A serine at the very end of the target sequence marked one edge of the site, within reach of the antibody's second heavy-chain loop. The target was a Roadblock/LAMTOR2 domain-containing protein from Chloroflexota, and the binder an antibody Fv. All structures and outcomes here were computed, and no affinity was measured.

Target: MSTKNHRTTGSTPSPSLQRILEQARNKGGFQVSVLTSTEGLPIITTPSTYNSDLASAMVALLQKVSNEAQRQLGMSEVDEVTIRGRDHTRLVCRRIIVAEDELILVAIVPPGHAYRRVMNWAVREIRRALS

Starting Fv: VH: QVQLKESGPGLVAPSQSLSITCTVSGFSLTSYGVHWVRQPPGKGLEWLGVIKVKGGTNYNSALMSRLSINRDNSKSQVFLKLNSLQTDDTAIYYCARLPSLSIFYFDYWGQGTLVTVSA VL: DIQMTQSPASLSASVGETVTITCRASENINFIVAWYQHKQGKSPQLLVYNNNKLAEGVPSRFSGSGSGTQFSLKINSLQPEDFGSYYCQHFDFPELTFGGGTKLEIK

This is the structural model for those sequences.
Amino acid sequence: MSTKNHRTTGSTPSPSLQRILEQARNKGGFQVSVLTSTEGLPIITTPSTYNSDLASAMVALLQKVSNEAQRQLGMSEVDEVTIRGRDHTRLVCRRIIVAEDELILVAIVPPGHAYRRVMNWAVREIRRALS
Amino acid sequence: QVQLKESGPGLVAPSQSLSITCTVSGFSLTSYGVHWVRQPPGKGLEWLGVIKVKGGTNYNSALMSRLSINRDNSKSQVFLKLNSLQTDDTAIYYCARLPSLSIFYFDYWGQGTLVTVSA
Amino acid sequence: DIQMTQSPASLSASVGETVTITCRASENINFIVAWYQHKQGKSPQLLVYNNNKLAEGVPSRFSGSGSGTQFSLKINSLQPEDFGSYYCQHFDFPELTFGGGTKLEIK
């Protein structure tokens, strides 16, 4: 008697962060997706050939905007910054907090593409993979 | 001061199970993930798996059918279990700490414990 | 998944020489690579992280570099304490991959 195809019931490995960012980019039609540290160190860049200087610039901008919005306007901690250019390209920066760590998800969204549902999905998947 | 220390059985027979305890001090298991790495004699380092800050685990796919990692946060202990031992499971076993999800290296390692699997 | 091929597997060199160890990824990867020194009977010690940043207390004769699929650890002016094994590591959370190692022996 053969027992091939027998499977254990148990945890399946979470998809890697690379896979999650690639899926987000495909689902949202994003030009670029980057997961970065709060110091601007790129962790995952999709496409992998993208120069990650954007990550440092966006992190610096997020921190500055967050600080000023909290200090000057009394906002709660900022968790999202969106910058829209004249050509309607959006740079979207989303803060992700897991336990005592913080990561930043950055996307470049071309004109005509919605991003919010995909970004929310990606944040949930990243949180799940890190927990 | 951060420390990790492995404690294992030394000698185990094939087909039995290996249990190793990593006792940590100087940090909370709810704040830092703990990874397991082994080195067979004459070979390189092999990552085994991780227990993450909220208790989730990931395993090396080559070993995942035989491997489990658990912890007791109140005792500051992480447990490695490897079932159905074979002689090529002989190795020095290390536990190691990942300091942050944005810093991708192990900052503290245990001293390692040798486990020999022989009949 | 990503494989890290480390070369050479074994290297003989004299004190005062300069050596380079390379690690090649099976795919064009993000550039988070760490390097460890591992001496027999001791735990691994971090040398370089994030491709090219020295860990605290590591002598400046160590340096890391690389991009794309190829990463290197360079050791200038070898000292007697530098002999041992060296490993690269790539991290694609939740998975980690070590290179196969390089044993650096005194000539």

Numbering ran sequentially along each chain, without an antibody scheme. At the start, heavy CDR-H2 met the terminal target S131, while CDR-H3 lay against target V98, D101 and I43. Light CDR-L1 and CDR-L2 touched target L41, and CDR-L3 met target S16 and L17.

Light I32N/E95L came out as a predicted upgrade to binding and became the current lead. In CDR-L1, light I32 had packed against target L41, whereas the asparagine hydrogen-bonded to the backbone of target I43, a natural partner for an amide. Light 95 made no steady contact in either form. The pose shifted: light E27 gained a salt bridge to target R19 but also neared the like-charged target E22, light N30 bonded to target T45, and heavy S100 lost its bond to target D101. Neither swap could be credited alone.

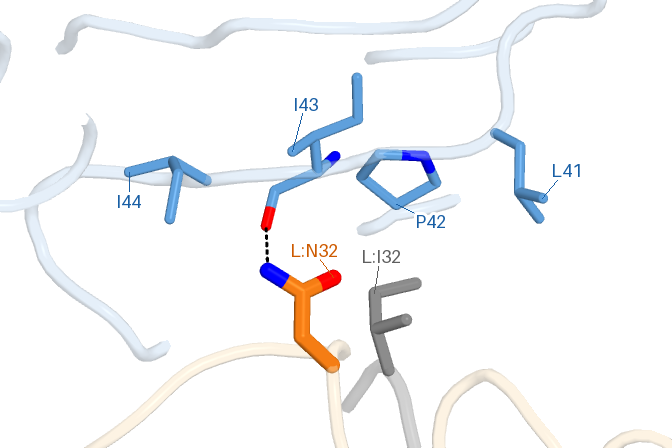
Light I32N near target L41, P42, I43 and I44, with the old side chain gray, the new one orange and the target blue. These views use one predicted model apiece and draw its polar contacts as dashes; some don't hold up in repeat predictions, and the text doesn't count them.

Once heavy G33T and light L96V were in the sequence, predicted affinity rose, and both were carried forward. Neither position touched the target steadily, before or after. Elsewhere, heavy K52 settled against target L130 and heavy F104 against target L17, while the salt bridge from light E27 lapsed. The swaps may have adjusted how the loops sat, but direct contacts did not explain the gain.

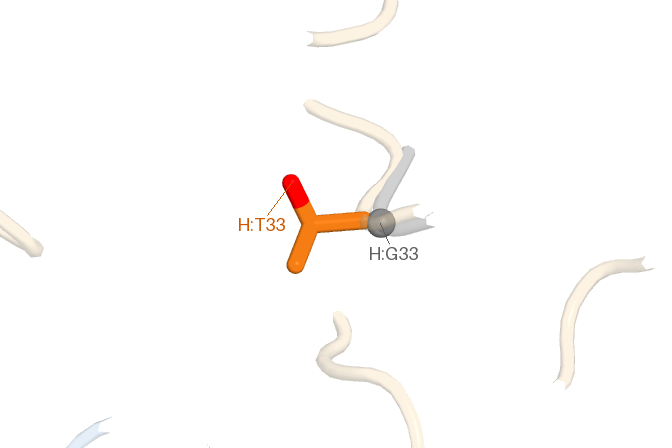
Heavy G33T, with no target residue close enough to be drawn.

Mutant heavy K54Y/S102M had lower predicted affinity than the current lead and was dropped. The tyrosine kept the lysine's contacts with target S131, adding packing on target V98 and a hydrogen bond to the backbone of target A99. The methionine added target I43 to the serine's contacts with target S37 and L103. Heavy F104, however, came off target L17. The larger side chains reached more of the surface, perhaps at the expense of their neighbours' fit.

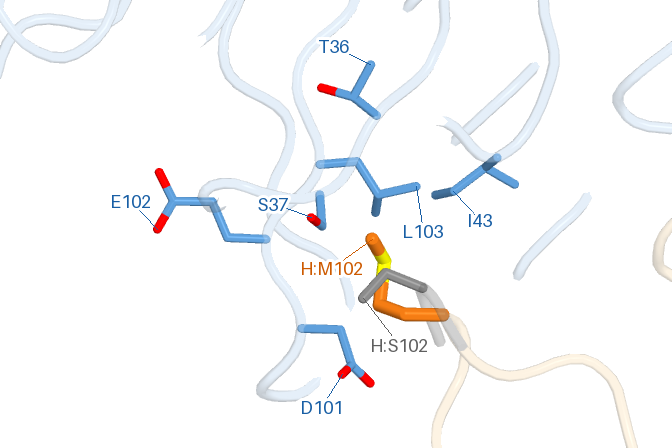
Heavy S102M among target S37, I43, D101 and L103.

Modelling heavy V53P/L101S suggested much poorer binding. Heavy V53 had rested on target A99, but the proline only grazed target L130 and S131. In CDR-H3, the serine kept the leucine's backbone bond to target D101 and added another, yet gave up the packing on target V98. The pose moved, and heavy K52 left target L130. Lost hydrophobic contact and a stiffened CDR-H2 were both plausible causes.

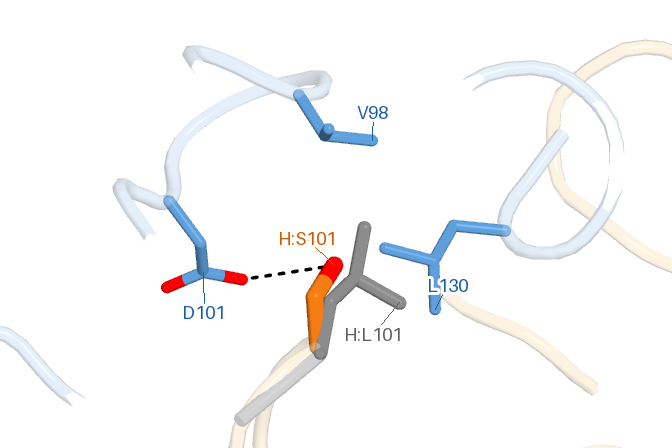
Heavy L101S beside target V98, D101 and L130.

Heavy G55N with light P94E amounted to a large predicted downgrade. The glycine had only brushed target S131, and the proline had packed on target S16. The mutant could not be placed reliably on the target, so its contacts were unknown. Glycine permits unusual turns and proline restrains them, so either swap might have disturbed a loop's shape.

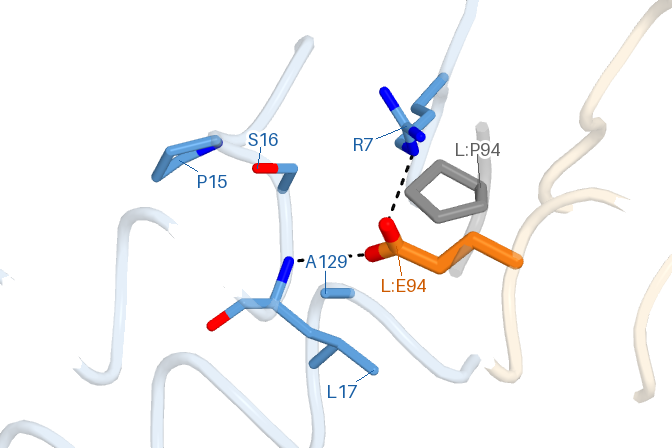
Light P94E near target P15, S16, L17 and A129.

With heavy K52D/G56R in place, expected affinity fell steeply. Heavy K52 had bonded to the backbone of target A129 and packed on target L130 and S131, while heavy G56 had made a backbone-to-backbone bond with that serine. No dependable pose emerged. A short, acidic aspartate probably could not replace a lysine that donated to backbone oxygen, and arginine may have crowded the turn.

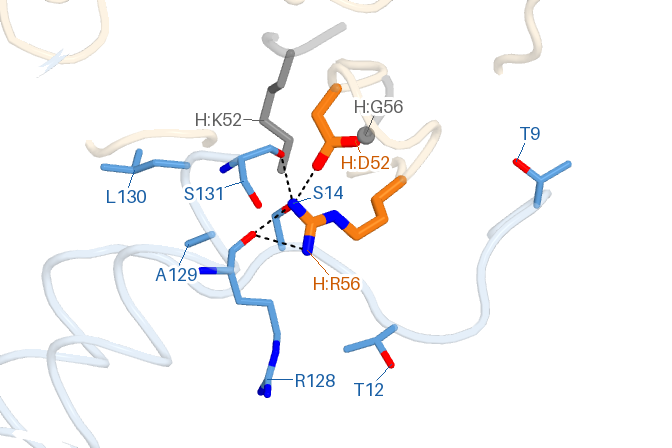
Heavy K52D/G56R near target R128, A129, L130 and S131.

For heavy K54T with light F93A, predicted affinity was higher, and this mutant became the current lead. The threonine retained the lysine's contacts with target S131 and added a hydrogen bond to its backbone. The alanine released target L130, which the phenylalanine had touched, but kept the packing and backbone bond at target L17. As the pose shifted, heavy V53 left target A99 to pair with the backbone of target S131, and heavy K52 moved its bond from target A129 to R128. Together, the smaller side chains seemed to let CDR-H2 close around the terminus.

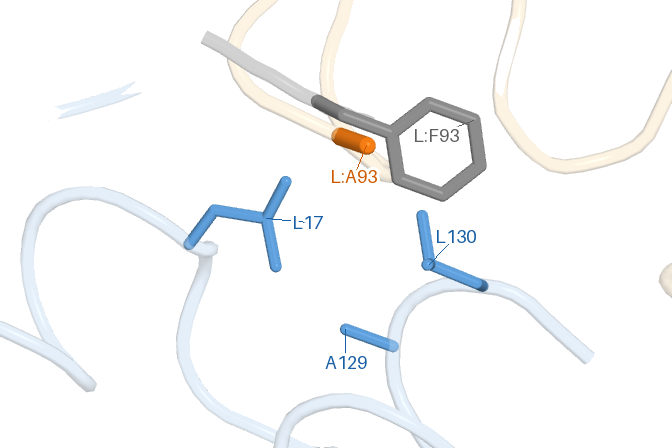
Light F93A beside target L17, A129 and L130.

Scoring light F31H/N32I suggested essentially unchanged binding, so the current lead stayed. The histidine lost the phenylalanine's packing on target P42 and T45. The isoleucine packed on target I43 instead of bonding to its backbone, and light N30 took over that bond, leaving target S48. CDR-L1 apparently had more than one way to satisfy this strand.

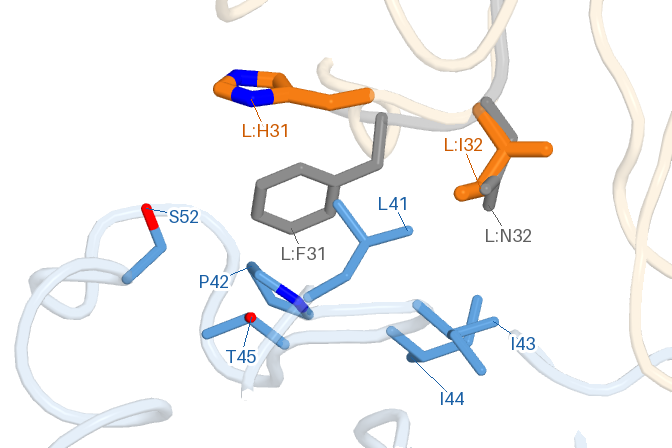
Light F31H/N32I along target L41, P42, I43, I44 and T45.

Light N32F/N50M was a downgrade in predicted binding and was set aside. The phenylalanine packed on target I43, and light N30 again picked up the backbone bond that light N32 had made. In CDR-L2, methionine skimmed target L41 just as asparagine had. This time the pose shifted, and light F31 lost target T45. Since isoleucine had been tolerated at light 32, the ring's bulk was a likelier problem than its hydrophobicity, though the methionine could not be excluded.

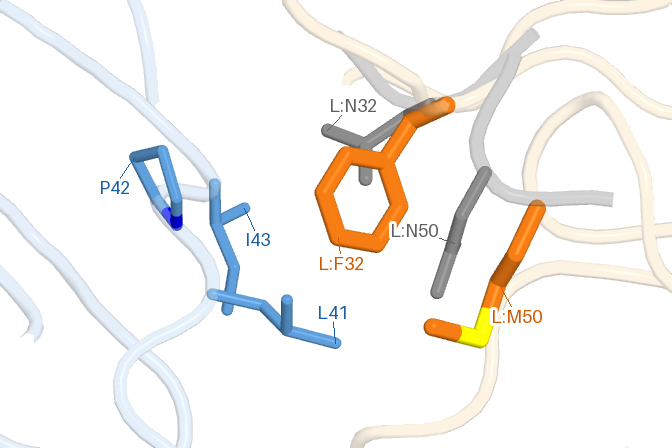
Light N32F/N50M near target L41, P42 and I43.

Once light E27K/D92E was introduced, computed affinity dropped sharply. Light E27, which in the current lead again paired with target R19, became a lysine paired with target E22, removing a close like charge. In CDR-L3, the glutamate kept the aspartate's side-chain contacts with target S16 and Q18 but lost its bonds to the backbone of target L17 and Q18. Light P94 and L95 also came off target S16. Aspartate appeared to cap the free backbone NH groups at the start of this helix, and one extra methylene may have spoiled that geometry.

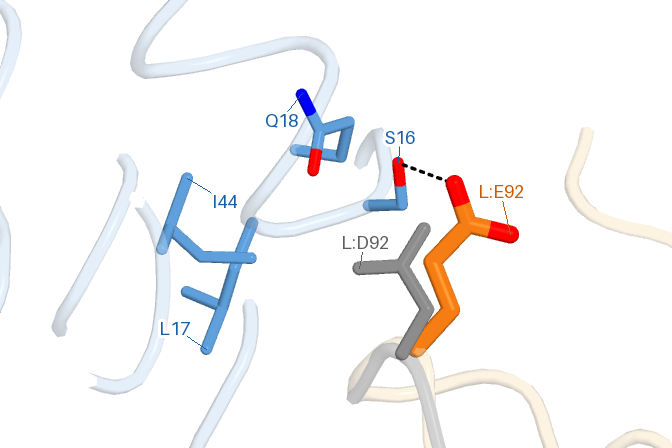
Light D92E beside target S16, L17, Q18 and I44.

Mutant light N28Y/D92I fell far below the current lead in predicted affinity. Light N28 had packed on target S48, and light D92 had bonded to target S16, L17 and Q18. The mutant gave no trustworthy pose. An isoleucine side chain cannot accept hydrogen bonds, which fitted the idea of a lost helix cap, although the bulky tyrosine may have contributed.

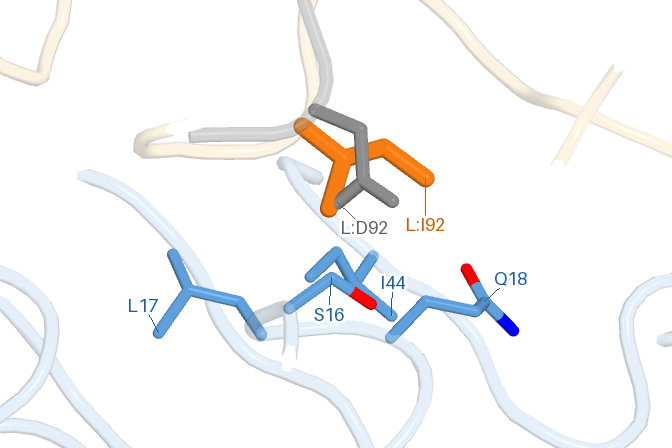
Light D92I near target S16, L17, Q18 and I44.

Modelling heavy L101S with light A93F pointed to much weaker binding. The serine again traded packing on target V98 for an extra bond to target D101. The restored phenylalanine held target L17 and regained target L130, but the pose shifted, heavy V53 lost target S131, and heavy K52 returned from target R128 to A129. This partial return to the earlier arrangement hinted that a small residue at light 93 helped seat CDR-H2.

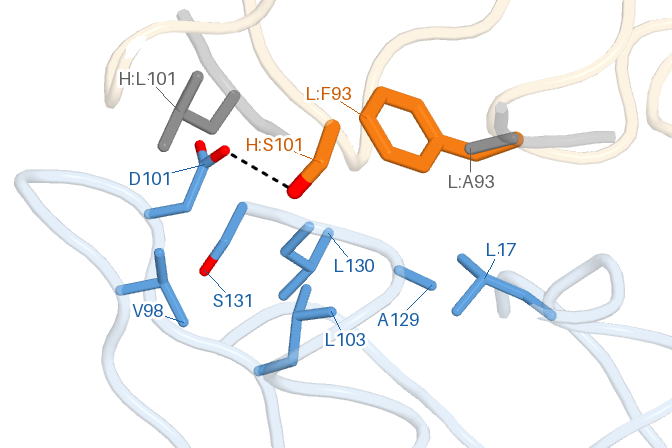
Light A93F and heavy L101S among target L17, V98, D101 and L130.

Light D92G/P94G was a steep downgrade in the predictions. The swaps removed the aspartate's hydrogen bonds at the helix start and the proline's packing on target S16 and A129, and no reliable pose was found. Two glycines probably also left CDR-L3 too flexible to hold its shape.

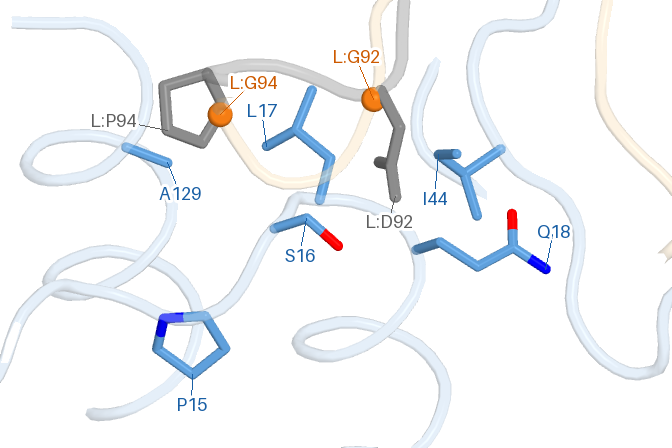
Light D92G/P94G, laid onto the earlier design's pose, near target S16, L17, Q18 and A129.

With heavy K52Y/L101Q in the sequence, expected affinity was far lower. The tyrosine packed on target L130 and S131 but lacked the lysine's bond to the backbone of target R128. The glutamine preserved the leucine's contacts with target V98 and D101 and reached target A99 as well. The pose shifted, and heavy V53 and T54 both lost their backbone pairing with target S131. Added packing apparently could not make up for those bonds.

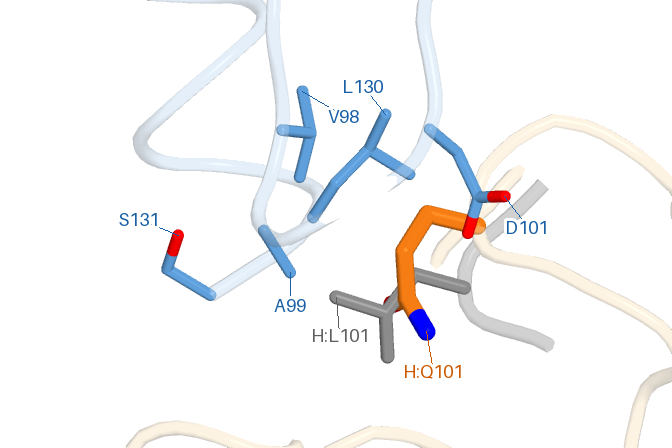
Heavy L101Q among target V98, A99, D101, L130 and S131.

The best design overall carried heavy G33T/K54T and light I32N/F93A/E95L/L96V. It was predicted to bind far better than the starting Fv, with a confidently modelled interface.

Final Fv: VH: QVQLKESGPGLVAPSQSLSITCTVSGFSLTSYTVHWVRQPPGKGLEWLGVIKVTGGTNYNSALMSRLSINRDNSKSQVFLKLNSLQTDDTAIYYCARLPSLSIFYFDYWGQGTLVTVSA VL: DIQMTQSPASLSASVGETVTITCRASENINFNVAWYQHKQGKSPQLLVYNNNKLAEGVPSRFSGSGSGTQFSLKINSLQPEDFGSYYCQHFDAPLVTFGGGTKLEIK

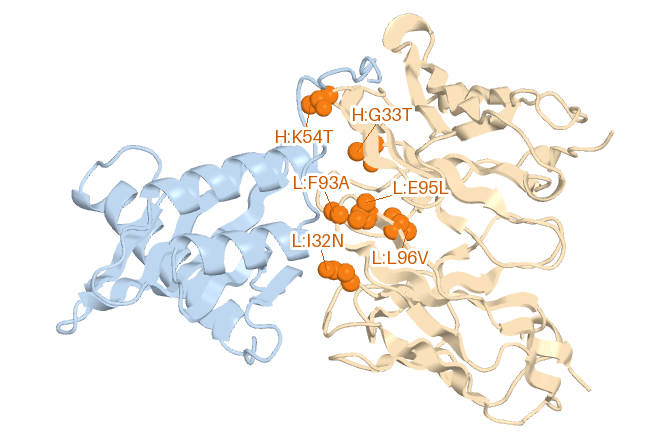
The final complex, with the target pale blue, the binder pale orange and side chains that differ from the start as orange spheres.

Because every swap came paired, preferences at single positions remained inferences. The predictions favored a binder that hydrogen-bonded to exposed target backbone. At the terminus, that meant lysine at heavy 52 reaching target R128, with compact valine and threonine at heavy 53 and 54 holding target S131. At the helix start, it meant aspartate at light 92 for target S16, L17 and Q18, followed by a small alanine and a rigid proline. Between these anchors, the favored design used leucine at heavy 101 against target V98, serines at heavy 100 and 102 for target D101, and phenylalanine at heavy 104 against target I43 and L130. Light 32 was more forgiving, accepting asparagine or isoleucine beside target I43. The predictions argued against replacing light D92, even with glutamate, or light P94, heavy K52 or the CDR-H2 glycines. They also disfavored polar residues at heavy 101 and aromatic bulk at heavy 54, light 32 or light 93, even where it added contacts.